# A nanobody meets a DUF5675 domain-containing protein

Our target was this DUF5675 domain-containing protein: MELTLTRTTKRKGCTLGVLVVDGKEMCDTMEPTWRDLKKERKVKGCTAIPEGRYPVVITLSPKFGKWLPLLLNVPFFEGIRIHAGNLPADTEGCILVGEYNEETRQLECSTLYVRLLKQLIVEAKERGEGVWITVK

Our starting nanobody was this: QLQLQESGPGLVKPSETLSLTCTVSGGSLLDPGDRWGWIRQPPGKGLEWIGHILGPIITRYNPSLENRVTISVDTSKNQFSLKLSSVTAADTAVYYCARFSGRSSRLYHRGQGTLVTVSS

Folding the sequences together gives this model.
Amino acid sequence: MELTLTRTTKRKGCTLGVLVVDGKEMCDTMEPTWRDLKKERKVKGCTAIPEGRYPVVITLSPKFGKWLPLLLNVPFFEGIRIHAGNLPADTEGCILVGEYNEETRQLECSTLYVRLLKQLIVEAKERGEGVWITVK
Amino acid sequence: QLQLQESGPGLVKPSETLSLTCTVSGGSLLDPGDRWGWIRQPPGKGLEWIGHILGPIITRYNPSLENRVTISVDTSKNQFSLKLSSVTAADTAVYYCARFSGRSSRLYHRGQGTLVTVSS
Repeated sequence: MELTLTRTTKRKGCTLGVLVVDGKEMCDTMEPTWRDLKKERKVKGCTAIPEGRYPVVITLSPKFGKWLPLLLNVPFFEGIRIHAGNLPADTEGCILVGEYNEETRQLECSTLYVRLLKQLIVEAKERGEGVWITVK
Repeated sequence: QLQLQESGPGLVKPSETLSLTCTVSGGSLLDPGDRWGWIRQPPGKGLEWIGHILGPIITRYNPSLENRVTISVDTSKNQFSLKLSSVTAADTAVYYCARFSGRSSRLYHRGQGTLVTVSS
């Protein structure tokens, strides 16, 4: 199963994007500020992860007490997950998923999109497929 | 080839519940890129979006109808349904089941439509 995060809008304080699952657009995403880490230092808790292709596994998050997708081998970052949240302040580097409302500037239905994504990842792994995310 | 087929009663009494089913062949209701839903066209008027569902759990409804509408999925039969409660003559329309693309919710496919008349 191939996930693609395409960043579409880089704002001060947040980065908006689209999550594509096996070539089909599923939902919107929100991350912290995008930085060119070749030219800037990472700002702790306020930096989007670098572009790259990462393996995805589901593990128990001690912070959330829930089984959540985890991105492996992310340079300069530890514990990068896909999880629920509405606002840029709800992430310190993790990827939030949902339906972006331009009027409120928040993600909606985020918890439901995480449930759907987890179900799709589990089904892919039950078929014997690896799960990968490409961030670009 | 994707096919969408509406089924259900063509006549519904006022105050009762309009109930329609869409049978999908040549596609999966669990596809993460697709939203499945309903539109209607009252006589002499334009198309009105009723609502859609992504997977079995993520629903969006037209705000003017949301208190009366339910869309659900039966994955075992590859069917999704519409229930519209407390109908009046204003709910008389041709009803279409439809597949909407991704995040844009652009109409991608629709069935042939079924006329539902609300009358005593």

Picture a site with two sides. Target strands carried V21 and M26 among the charged K24, E25 and D28, while a helical stretch offered L112, Y113, L116 and L120, with E99 nearby.

Every structure and binding effect here was computed, never measured. Numbering runs sequentially along each chain, without an antibody scheme. Each mutant was made from the template, the best design so far. Swapped positions are always the binder's, and the residues they touched are the target's.

## The strands and their neighbors

We began with D to L at position 31, P to A at 32 and R to S at 103. D31 had salt-bridged K24, P32 had rested on V21, M26 and L120, and R103 had paired with E25 and D28. This mutant probably bound less strongly, by prediction. It had no reliable pose, so lost charge pairing was only a plausible cause.

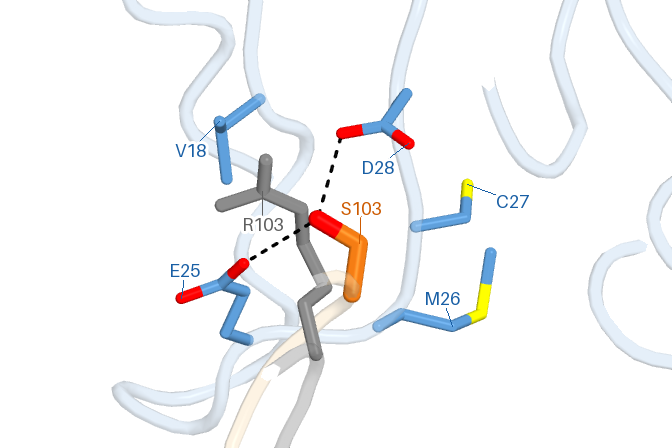
R to S at position 103, old side chain gray and new orange, with target V18, E25, C27 and D28 in blue. In every panel, a dashed line is a polar contact in that particular model; the description keeps to bonds found in a majority of the models.

Next came R to K at position 35, L to F at 54 and R to Q at 103. R35 had hydrogen-bonded to Y113 and the M26 backbone, L54 had leaned on Y113 and L116, and R103 had held its two acids. Predicted affinity stood far below the template's. No dependable pose emerged, and I couldn't apportion the blame.

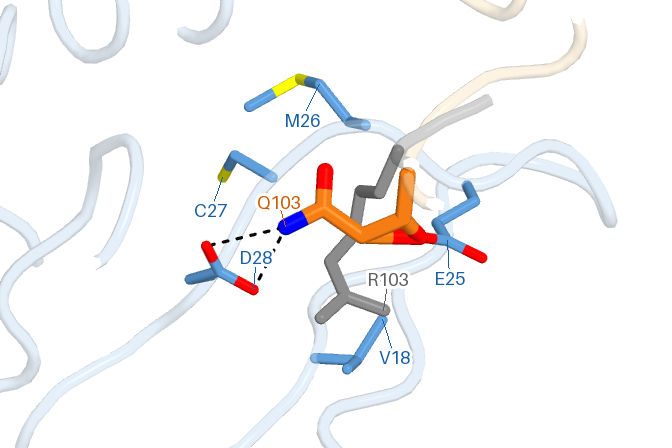
R to Q at position 103, with target V18, E25, C27 and D28.

Then came G to L at position 33, D to E at 34 and S to G at 105. G33 had grazed K24 and E25, and the others had no lasting contact. The prediction flagged a possible affinity gain, and this became the template. L33 nestled against V21, K24, M26 and L120, while binder P32 gave up V21. E34 salt-bridged K24, and G105 stayed free. Presumably leucine covered a greasy patch and the longer acid reached the lysine.

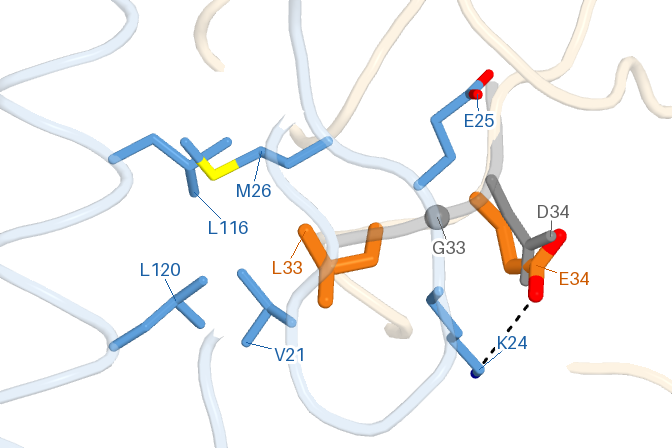
G to L at position 33 and D to E at 34, with target V21, K24, M26 and L120.

## Across the site, from target K24 to E99

One mutant combined L to I at position 54, I to V at 57, R to K at 60 and G to L at 102. L54 had contacted Y113 and L116, and I57 L112 and R115. R60 had lain along C109 and paired with E99 and E108, while G102 had brushed E25. Benchmarked against the template, it ranked lower for predicted binding. L102 gained V18, E25 and C27, and K60 kept both salt bridges but lost C109. I54 and V57 only skimmed the helix, which may explain the loss.

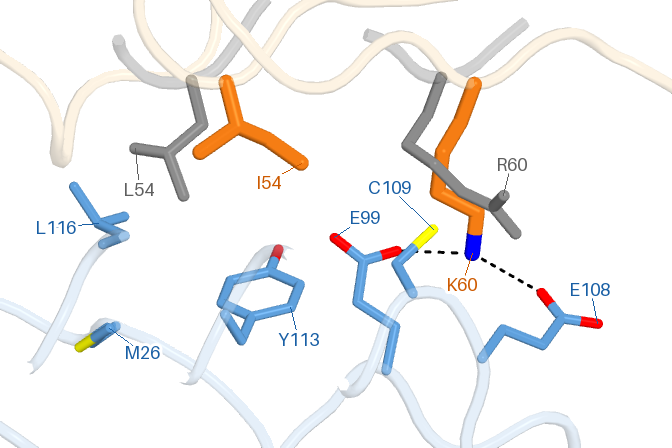
R to K at position 60 and L to I at 54, with target E99, E108, Y113 and L116.

Another took D to W at position 31, L to I at 33, L to V at 54 and R to N at 60. The old residues had engaged K24, the V21 patch, the helix, and E99 and E108, respectively. Honestly, the prediction looked like a long step backward. With no trustworthy pose, I could only suspect lost salt bridges and altered packing.

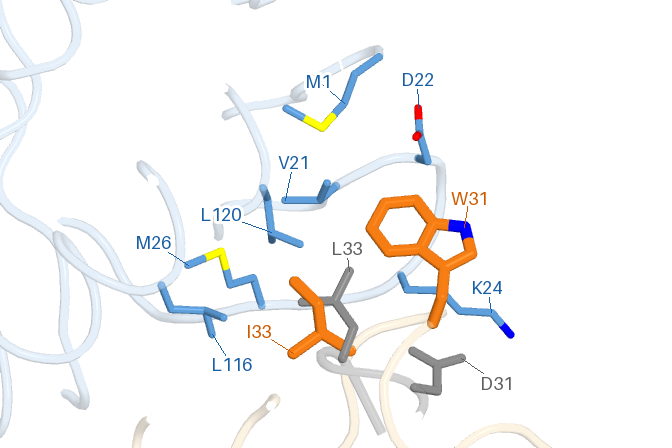
L to I at position 33 and D to W at 31, with target V21, K24, M26 and L120.

What about R to F at position 35 with R to K at 60? R35 had hydrogen-bonded to Y113 and the backbone of E25 and M26, and R60 had paired with E99 and E108. In this model, the swaps appeared to leave the binder worse at binding. K60 retained both bridges, but F35 made only glancing contact, likely because its ring cannot supply those hydrogen bonds.

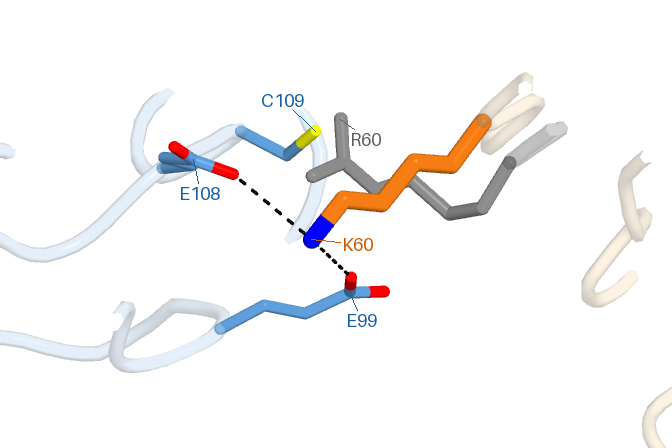
R to K at position 60, with target E99, E108 and C109.

Then we had D to S at position 31 and L to K at 33. D31 had paired with K24, and L33 had covered the V21 patch. The predicted mutant probably bound far less strongly. Its placement was uncertain, but a positive charge would plausibly sit badly on a hydrophobic patch beside target K24.

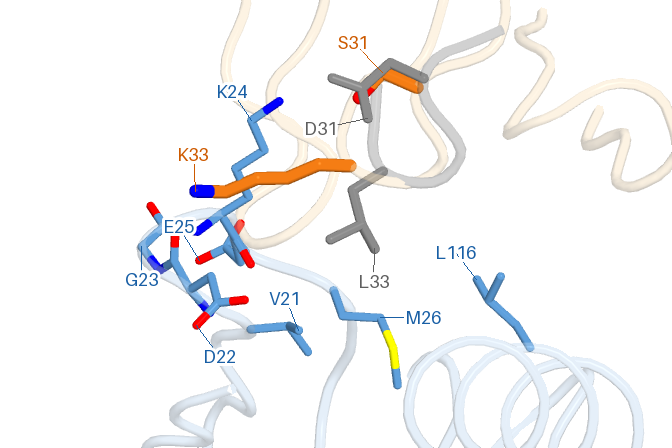
L to K at position 33 and D to S at 31, laid onto the earlier design's pose, with target V21, K24 and M26.

## The helical face and the strand at C27

Next were P to L at position 32 and R to K at 60. P32 had touched just L120, and R60 had met E99, E108 and C109. Predicted affinity stood above the template's, so both swaps were carried forward. L32 spread across L116, Q119 and L120, while K60 kept only E99 and binder L54 lost Y113. Wider helix coverage seemed the likelier benefit, though neither swap was tested alone.

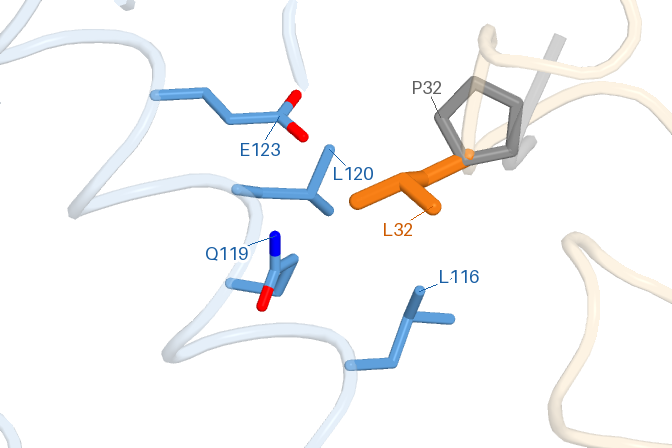
P to L at position 32, with target L116, Q119, L120 and E123.

The following mutant had P to G at position 56, S to G at 101, G to L at 102 and L to V at 107. None of the old residues had held a steady contact. The model flagged a possible affinity gain, giving us a new template. Of the four, only L102 engaged the target, at E25 and C27. Elsewhere, binder R35 and L54 regained Y113 and I58 added C109, while I57 lost its packing on L112 and R103 lost C27. The added packing may have helped, as may loop flexibility from the glycines.

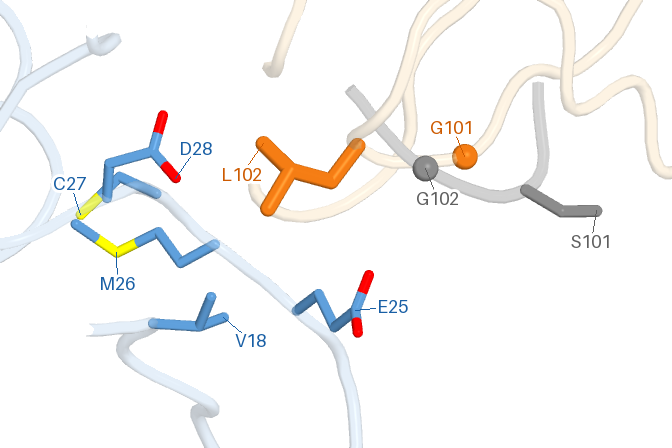
G to L at position 102 and S to G at 101, the old binder laid onto the new pose, with target V18, E25 and C27.

Then came R to I at position 35 and I to M at 58. R35 had hydrogen-bonded to strand and helix, and I58 had fitted against C109, L112, Y113 and L116. Against the template, this mutant ranked far lower for predicted binding. The model couldn't place it confidently, though losing arginine's hydrogen bonds was again a reasonable suspect.

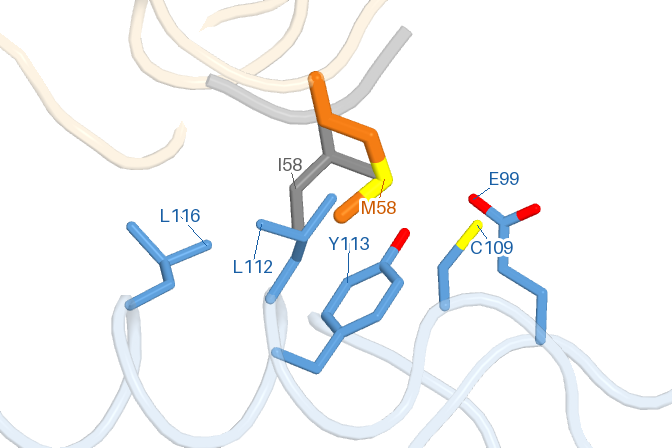
I to M at position 58, with target C109, L112, Y113 and L116.

Another mutant carried L to A at position 30, L to I at 54, I to V at 57 and R to E at 106. L54 had pressed on Y113 and L116, I57 had brushed the helix, and the others had no regular partner. Honestly, it looked like a step backward in the model. I54 made only faint contact, A30 and V57 made no steady ones, and E106 sat near E25. Looser packing and charge repulsion may have outweighed binder K60's added bridge to E108.

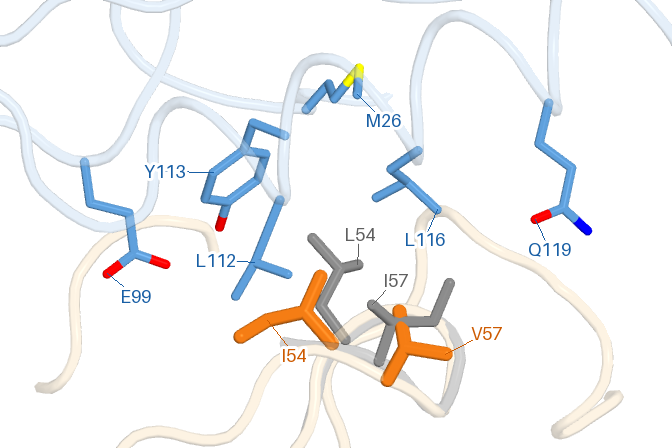
L to I at position 54 and I to V at 57, with target L112, Y113 and L116.

## Between target L120 and D28

We moved to L to Y at position 32 and R to M at 103. L32 had lain on the helix, and R103 had salt-bridged D28. In this model, the binder appeared much worse at binding. No pose was convincing. Tyrosine's bulk or the missing charge could have been responsible.

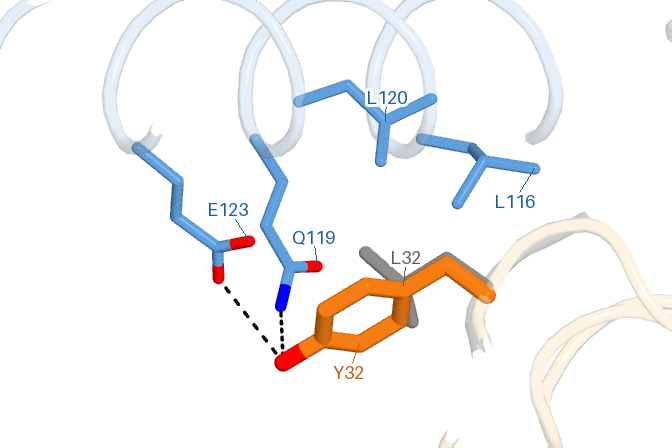
L to Y at position 32, with target L116, Q119, L120 and E123.

Next came R to L at position 35 and I to E at 57. R35 had bonded to Y113 and the strand backbone, and I57 had skimmed the helix. By prediction, this mutant probably bound far less strongly. L35 had no steady contact, and binder L102 lost C27. E57 salt-bridged R115 and binder R103 picked up E25 and C27, apparently too little to replace the hydrogen bonds.

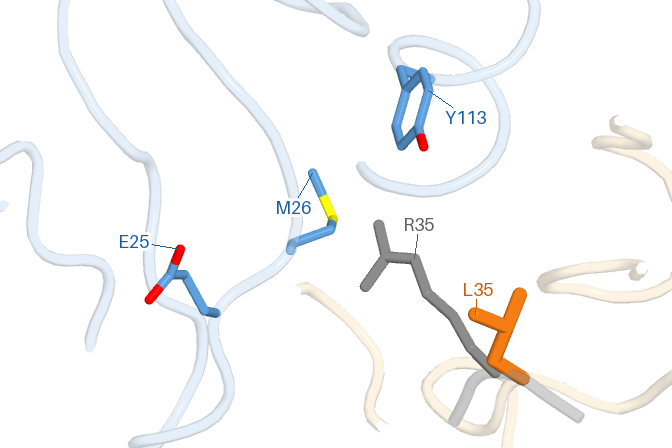
R to L at position 35, with target E25, M26 and Y113.

Then we had L to I at position 32, L to V at 102 and R to A at 103. The old residues had touched the helix, E25 and C27, and D28, respectively. Computed affinity stood far below the template's. Lacking a credible pose, I could only guess that the shortened side chains lost hold of the strand.

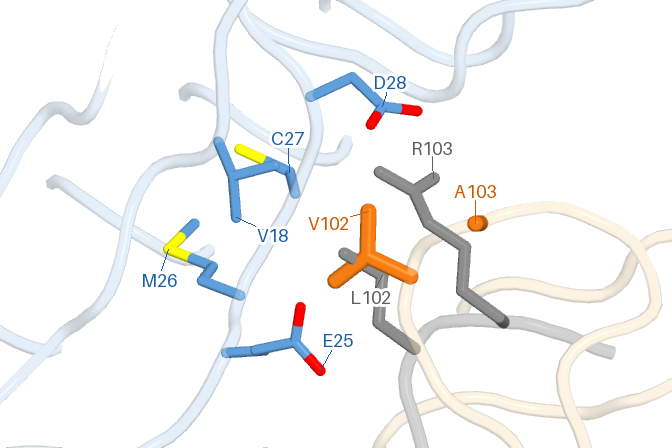
L to V at position 102 and R to A at 103, with target E25, C27 and D28.

What about L to I at position 32 with L to V at 33? L32 had covered L116, Q119 and L120, and L33 had covered V21, K24, M26 and L120. The prediction flagged a possible affinity loss. I32 kept its partners and binder E34 added packing on K24, but V33 lost V21, suggesting valine was too short.

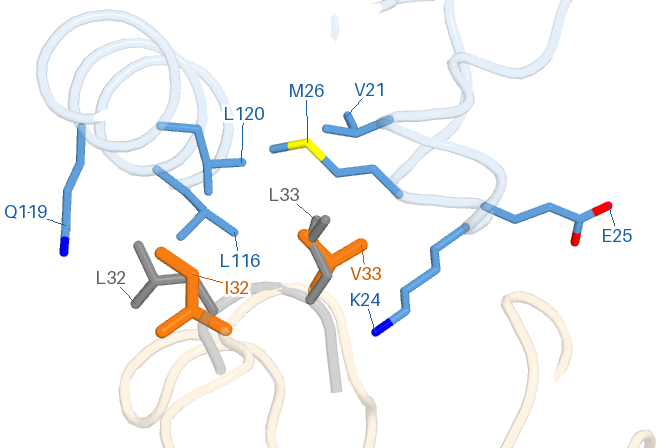
L to V at position 33 and L to I at 32, with target V21, M26, L116 and L120.

## The whole interface

The best design carried L32, L33, E34, G56, K60, G101, L102, G105 and V107. Its predicted binding ranked far above the start's, with moderate confidence in the interface.

Its sequence was: QLQLQESGPGLVKPSETLSLTCTVSGGSLLDLLERWGWIRQPPGKGLEWIGHILGGIITKYNPSLENRVTISVDTSKNQFSLKLSSVTAADTAVYYCARFGLRSGRVYHRGQGTLVTVSS

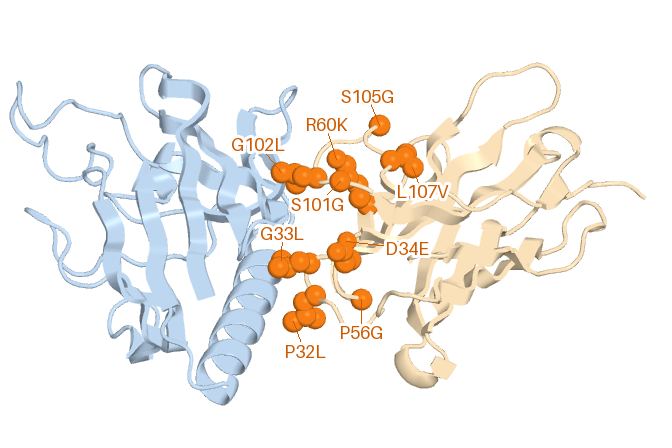
The final complex, target pale blue and binder pale orange, with side chains changed from the start as orange spheres.

So what did this target want? Swaps always came in groups, so the lessons are inferences. The predictions favored leucines at binder positions 32, 33 and 54 and isoleucine at 58 over the hydrophobic surface, plus leucine at 102 against C27. They favored arginine at 35, linking the strand backbone to Y113. Around that core they favored matched charges: acids at 31 and 34 for K24, a positive residue at 60 for E99, and arginine at 103 for D28. They disfavored every mutant that replaced binder D31, R35, L54 or R103, that shortened or charged L33, or that put an acid at 106 beside the target's E25.